Target, a bacterial fucose isomerase: MVKKTTFALFFGNRGFFPAKLMSEARKEISGVLESMGYDYIMPNERATRFGAVENPAEGQIYANFLEKNKGKFGGVILSLPNFGDESGAVAALKNAGVPILIQAYPDELNKMAPSERRDSFCGKFSIMDVFVQYAVPFTILPPHTVSPSSKTFKSQIDYFDRVCRVVNGVNLKNA

Starting design, a 74-residue minibinder: MTKEERAEILYKSPDKLWEAIKDEKDKKIAIKRIFNALKELKKYAEDKDQLEYVLNMGSSVLNFYLAMRAREEN

Modelled complex:
């Protein structure tokens, strides 16, 4: 029986969006992982203003968390409940040393006004643009936006687990 | 066309836009494809907010594509 990857959870925030999106995303993402039998880690939700990364200083806090937990996780799930923050994500993840899956929340038909929409798709592509510039590798899977509760996201998690196990396979073999 | 059908077209456009250009090596062809796709997609936008959404999606996809092409050239 092959051991499933332990995921580190990352939540991105753009400061103009409702803060409750972060707490809802933490509950939704962790709940899906629990239902699928995956272990996960994340920083104490009080380590940053909203339990998320919205600037480079908070990105450094997240990077320190990953360093402290080195060897205890095999992949990062980067969740974007809204646009997120590109500089914070780079600061947090440029030295993660494990695969990164980027999940973006879909927008809703009746919430397209700038003050109501999430813009997570645009945030994902903006973060990917910056990750390319900084040579930070990442995993993207179609469709580019997915609800955490969807069958599609669950399939993406299982696929990402396999990616993580391949990448980390030499380390598991030596342990 | 129902409101739901129109919304589905708009929400599926990010994946369609990226798939149309991700493997294209010719930047001029990729830019033309994005322009043509946006020209068609904006016909489904019912207000300025939906139009802005469509245009922002196209811009984000194109910017990422250009960043990838620039890295490959260096």
């Amino acid at each position: 029986m092959v051991k499933k990857t332990t995921f580190a959870l990352f939540f991105g925030n753009r400061g103009f969006f409702p803060a409750k999106l972060m707490s809802e995303a933490r509950k939704e993402i962790s709940g899906v992982l629990e239902s699928m039998g995956y272990d996960y880690i994340m920083p104490n939700e009080r380590a940053t203003r909203f339990g998320a990364v919205e600037n480079p200083a908070e990105g450094q806090i997240y990077a320190n968390f990953l360093e402290k937990n080195k060897g205890k996780f095999g992949g990062v799930i980067l969740s974007l409940p809204n646009f997120g923050d590109e500089s914070g994500a780079v600061a947090a993840l440029k030295n993660a040393g494990v695969p990164i899956l980027i999940q973006a929340y879909p927008d809703e038909l009746n919430k397209m006004a700038p003050s109501e929409r999430r813009d997570s798709f645009c945030g994902k592509f903006s973060i990917m643009d910056v990750f390319v510039q900084y040579a930070v590798p990442f995993t993207i899977l179609p469709p580019h936006t997915v609800s955490p509760s969807s069958k599609t996201f669950k399939s993406q998690i299982d696929y990402f687990d396999r990616v993580c196990r391949v990448v980390n396979g030499v380390n598991l073999k030596n342990a | 066309m129902t409101k739901e059908e129109r919304a589905e077209i708009l929400y599926k456009s990010p994946d369609k836009l990226w798939e149309a250009i991700k493997d294209e090596k010719d930047k001029k062809i990729a830019i033309k494809r994005i322009f043509n796709a946006l020209k068609e997609l904006k016909k489904y936008a019912e207000d300025k907010d939906q139009l802005e959404y469509v245009l922002n999606m196209g811009s984000s996809v194109l910017n990422f594509y250009l960043a990838m092409r620039a890295r490959e050239e260096n």

The site centred on a helical stretch of the target bearing Phe121, Cys122, Phe125, Met128 and Val132. One neighbouring loop supplied Asp107, Leu109, Met112 and Arg117, and another supplied Pro143, His144 and Thr145. The binder met this surface with its first and third helices. All structures, and all judgments of whether binding rose, fell or held, were computed rather than measured.

## Variant 1: p.Ala7Gly + p.Asn56His

With p.Ala7Gly + p.Asn56His, the binder was predicted to grip the target worse than the starting design. In helix 1, glycine gave up most of alanine's contact with target Leu109. In helix 3, His56 settled against target Cys122, which asparagine had only grazed, and binder Met57 reached it too. Glycine's flexibility or histidine's bulk may have been costly, but neither was tested alone.

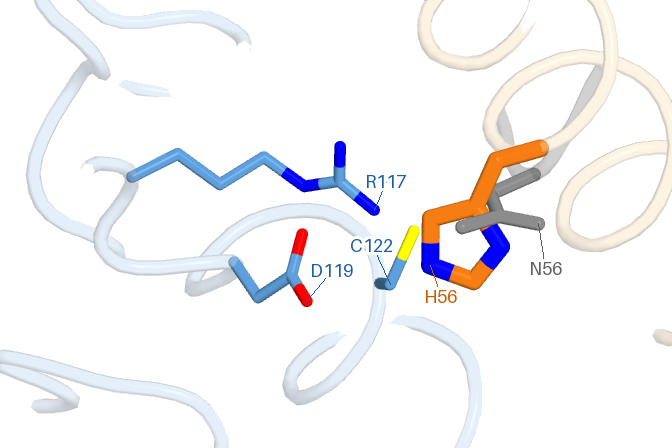
The p.Asn56His replacement, with the old side chain in gray, the new one in orange, and target Arg117, Asp119 and Cys122 in blue. In every panel, a dashed line is a polar contact in that particular model; the text follows the consensus of the predictions, so the two can differ.

## Variant 2: p.Phe64Ala

Predicted binding after p.Phe64Ala was greatly reduced. The ring in helix 3 had rested against target Phe125, Met128, Val132 and Phe138, and without it the binder could not be placed reliably. A methyl group was probably too small to cover this hydrophobic patch.

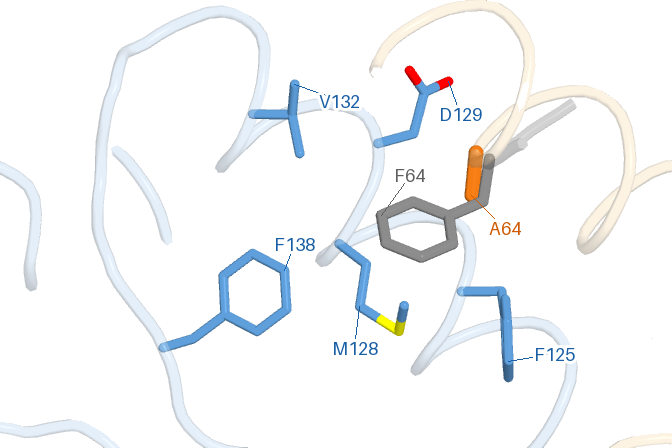
The p.Phe64Ala replacement among target Phe125, Met128, Val132 and Phe138.

## Variant 3: p.Glu52Pro

As for p.Glu52Pro, modelled binding suffered. Glu52 in helix 3 had formed a salt bridge with target Arg117, whereas proline made no lasting contact. Binder Ala7 and Ser60 also lost their contacts with target Leu109 and Cys122, respectively. Besides removing the charge, proline may have distorted the helix.

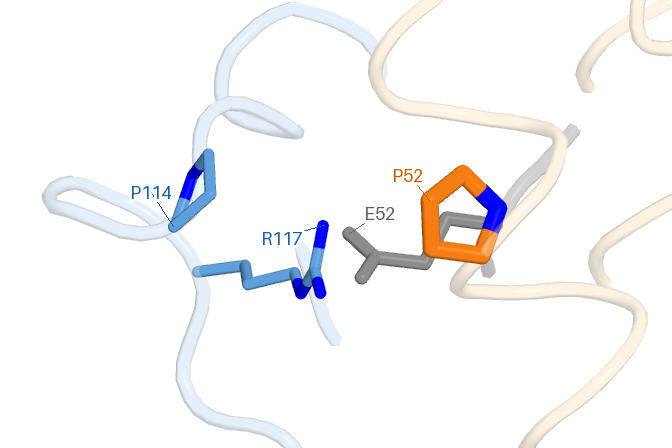
The p.Glu52Pro replacement beside target Pro114 and Arg117.

## Variant 4: p.Met57Leu

Introducing p.Met57Leu brought no real shift in computed binding, and methionine stayed. Both side chains lay against target Phe121 from helix 3, suggesting that either similarly sized hydrophobic residue could serve.

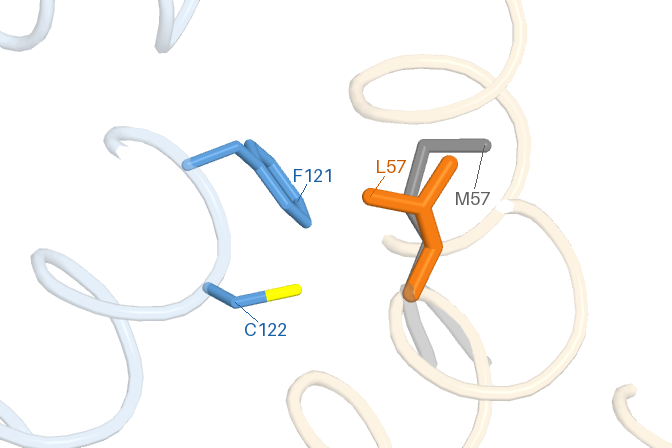
The p.Met57Leu replacement near target Phe121 and Cys122.

## Variant 5: p.Val61Leu + p.Phe64Ile

The predicted verdict on p.Val61Leu + p.Phe64Ile was strongly destabilizing for binding. In helix 3, Val61 had touched target Phe121 and Phe125, next to the patch covered by binder Phe64. The variant yielded no dependable binding arrangement. Both new residues were hydrophobic, so shape probably mattered, although the loss could not be assigned to either one.

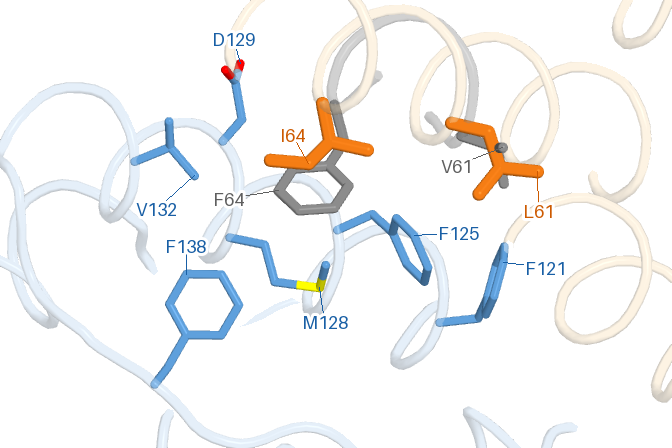
The p.Val61Leu + p.Phe64Ile replacements with target Phe121, Phe125, Met128, Val132 and Phe138.

## Variant 6: p.Ala20Leu

With p.Ala20Leu, the binder was expected to grip about as well as before. Neither residue at this helix 1 position consistently reached the target. Binder Leu10 gained a contact with target Leu109 without evident benefit, and the starting design remained the best design so far.

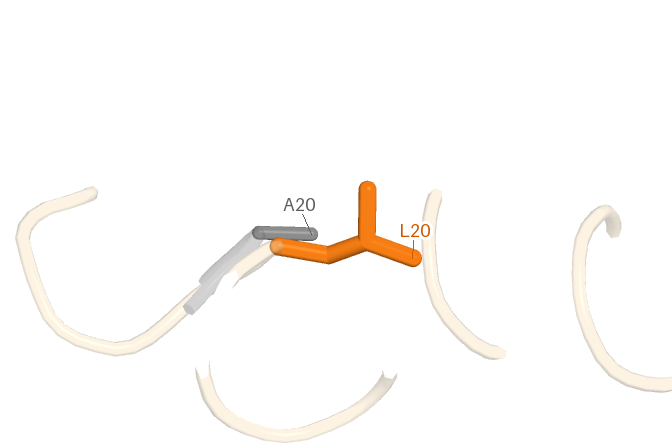
The p.Ala20Leu replacement, with no target residue close enough to draw.

## Variant 7: p.Pro14Ala

Predicted binding after p.Pro14Ala was greatly improved, and the replacement was carried forward. Proline and alanine both touched target Phe121 from helix 1, while binder Met68 newly met target Val132. Alanine has a backbone NH and lacks proline's constraining ring, so it may have let the helix sit more favorably. The contacts alone did not explain so large a gain.

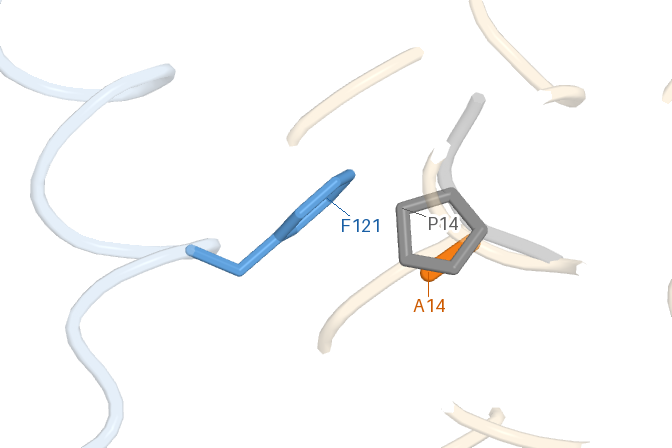
The p.Pro14Ala replacement beside target Phe121.

## Variant 8: p.Tyr53Arg

In the case of p.Tyr53Arg, modelled binding suffered badly against the new best design so far. Tyr53 in helix 3 had hydrogen-bonded to target Asp107 and nestled against it, Met112 and Arg117. Arginine kept the Met112 contact and formed salt bridges with target Asp107 and Asp119. These apparently could not replace the ring's fit, perhaps because burying a charge near target Arg117 was costly.

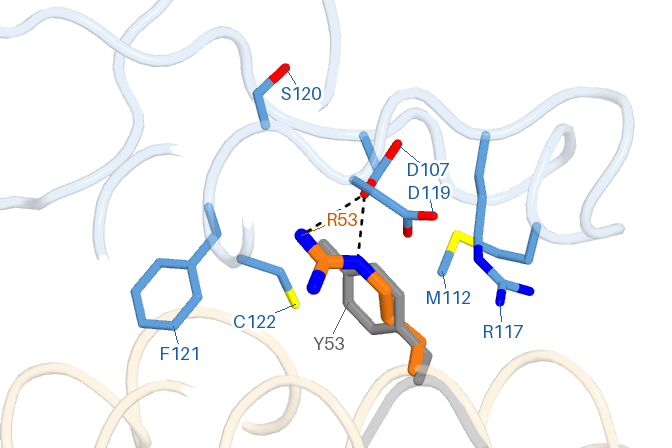
The p.Tyr53Arg replacement among target Asp107, Met112, Arg117 and Asp119.

## Variant 9: p.Ala67Ile

Introducing p.Ala67Ile brought a decline in computed binding. Alanine in helix 3 had touched target Val132, and isoleucine also reached target Asp129. Pressing a bulky nonpolar group against that carboxylate may have crowded it or displaced its water.

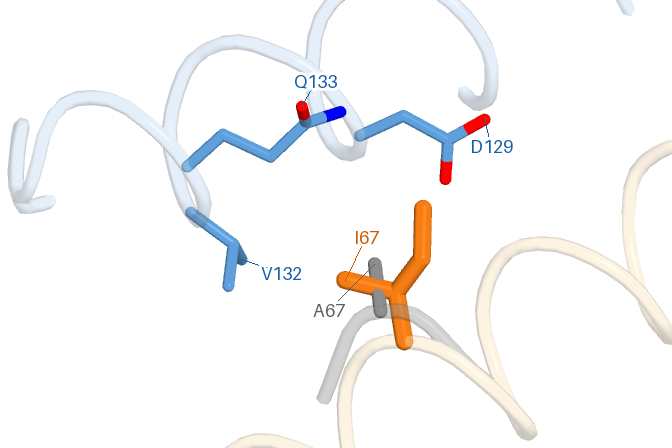
The p.Ala67Ile replacement near target Asp129, Val132 and Gln133.

## Variant 10: p.Glu40Ser

The p.Glu40Ser replacement was predicted to stabilize binding, and it joined Ala14 in the best design so far. Neither residue at this helix 2 position held a target contact. Elsewhere, binder Tyr11 gained a hydrogen bond to target Thr145 and lost its packing against target Asp107, while binder Ala14 left target Phe121. The benefit was presumably indirect, and its cause remained unclear.

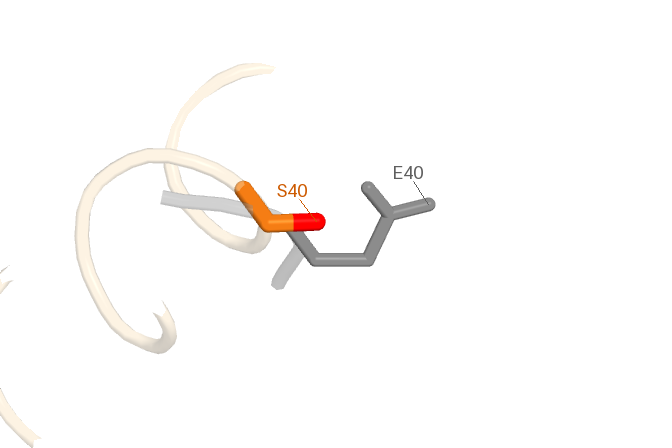
The p.Glu40Ser replacement, with no target residue near enough to show.

## Variant 11: p.Ala20Glu + p.Gln50Arg

With p.Ala20Glu + p.Gln50Arg, the predicted grip was far worse. Position 20 in helix 1 still made no lasting contact, and Arg50 in helix 3 touched target Met112 as glutamine had. Binder Tyr11 and Ala14 regained their contacts with target Asp107 and Phe121, but binder Tyr53 lost its hydrogen bond to target Asp107 and its packing against Asp107 and Arg117. That disturbance plausibly explained the decline, though neither replacement was isolated.

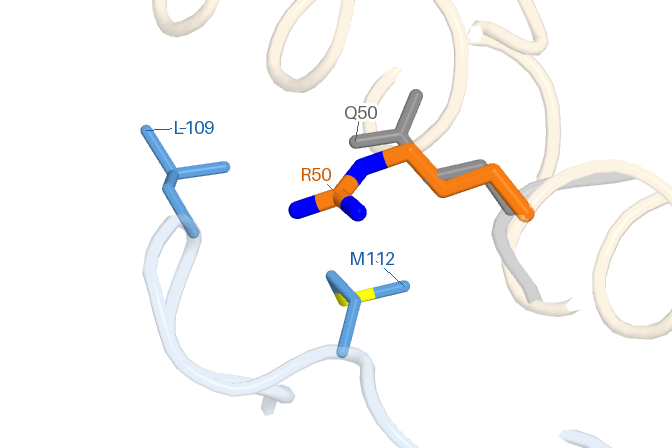
The p.Gln50Arg replacement beside target Leu109 and Met112.

## Variant 12: p.Tyr11Gln

Computed binding after p.Tyr11Gln was sharply reduced. From helix 1, tyrosine had spanned target Pro106, Leu109 and Thr145, hydrogen-bonding to the last. Glutamine kept only Leu109 of these and bonded to the backbone of target Asp107. Binder Ala14 regained target Phe121, but binder Glu19 lost a hydrogen bond to target His144. The smaller amide probably could not match the ring's reach and surface.

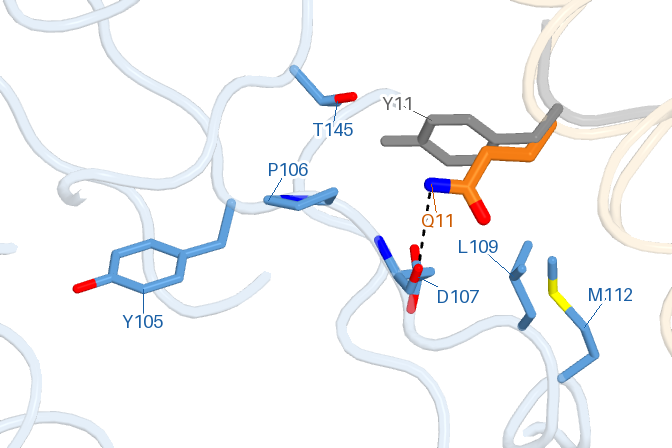
The p.Tyr11Gln replacement among target Pro106, Asp107, Leu109 and Thr145.

## Variant 13: p.Glu8Lys

As for p.Glu8Lys, modelled binding was essentially unaffected, and glutamate stayed. Glu8 in helix 1 had leaned on target Leu109, while lysine found no consistent partner. Neither that contact nor the sign of the charge seemed important.

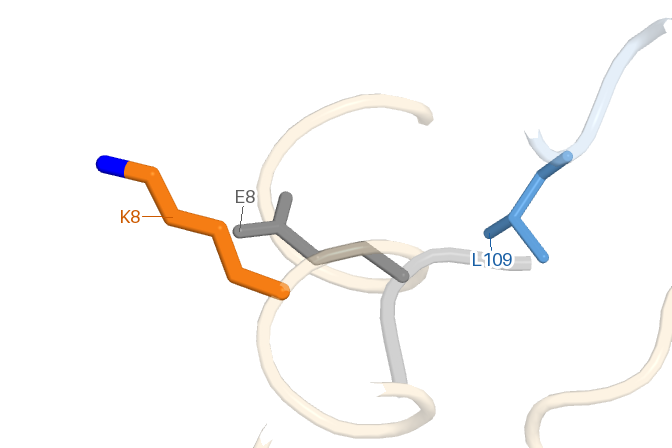
The p.Glu8Lys replacement near target Leu109.

## Variant 14: p.Asp15Ser

Introducing p.Asp15Ser brought a steep decline in predicted binding. Asp15 in helix 1 had touched target Pro143 and hydrogen-bonded to the backbone of target His144. With serine, the binder's placement became uncertain. A shorter, uncharged side chain was probably a poor substitute for a carboxylate at this loop.

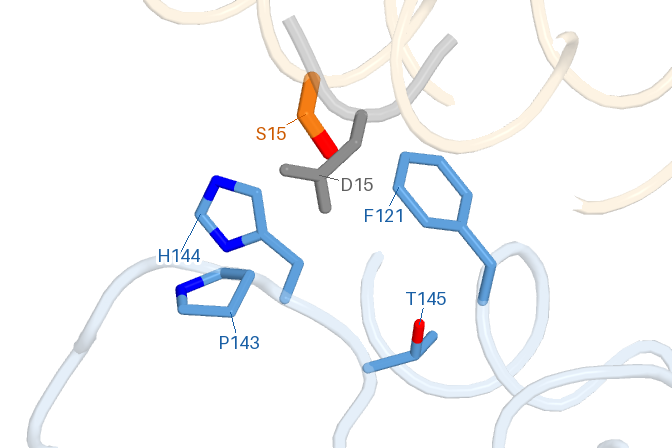
The p.Asp15Ser replacement, laid onto the earlier design's pose, with target Phe121, Pro143, His144 and Thr145.

## Variant 15: p.Ala7Gly + p.Ser60Met

The computed verdict on p.Ala7Gly + p.Ser60Met was stabilizing for binding, and both were kept. Gly7 again only brushed target Leu109. In helix 3, serine had touched just target Cys122, whereas methionine also reached target Phe125 and Ser126, plausibly extending the hydrophobic contact. Glycine had now appeared in both a losing and a winning pair, but no variant separated its effect from methionine's.

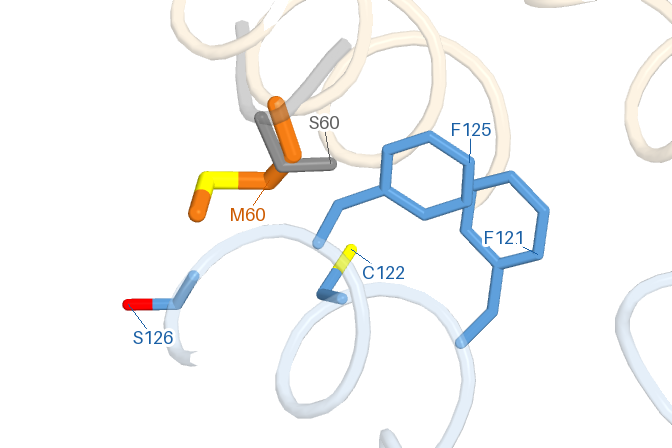
The p.Ser60Met replacement with target Phe121, Cys122, Phe125 and Ser126.

## The resulting design

The best design overall carried p.Ala7Gly + p.Pro14Ala + p.Glu40Ser + p.Ser60Met. It was predicted to bind far better than the start, with a confidently modelled interface.

Final sequence: MTKEERGEILYKSADKLWEAIKDEKDKKIAIKRIFNALKSLKKYAEDKDQLEYVLNMGSMVLNFYLAMRAREEN

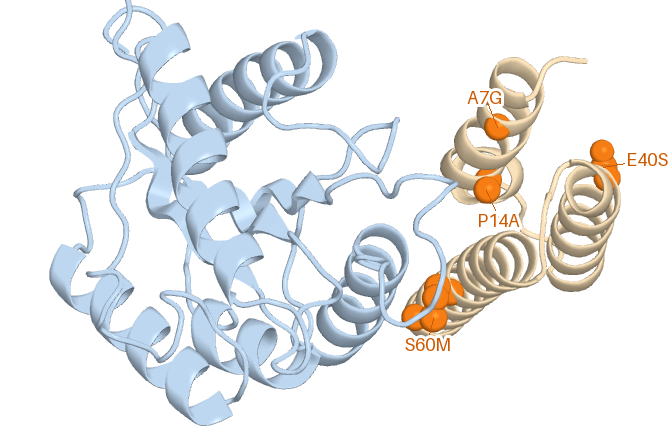
The final complex, with the target in pale blue, the binder in pale orange and the side chains that differ from the start as orange spheres.

On binder helix 3, the predictions favored a closely fitted hydrophobic face over the target's Phe121 to Val132 stretch. That meant an aromatic ring at 64 alongside Val61, methionine or leucine at 57, a small residue at 67, and methionine at 60, at least when paired with Gly7.

Against the target's loops, they favored hydrogen-bonding aromatics at binder positions 11 and 53, a carboxylate at 15 for the backbone of target His144, and another at 52 for target Arg117. Alanine was preferred to proline at binder position 14, and serine to glutamate at 40, while 8 and 20 each tolerated a single replacement. The predictions disfavored proline at 52, added bulk at 67, shortening Asp15, and giving up the rings at 11, 53 or 64, even where a new hydrogen bond or salt bridge came in exchange.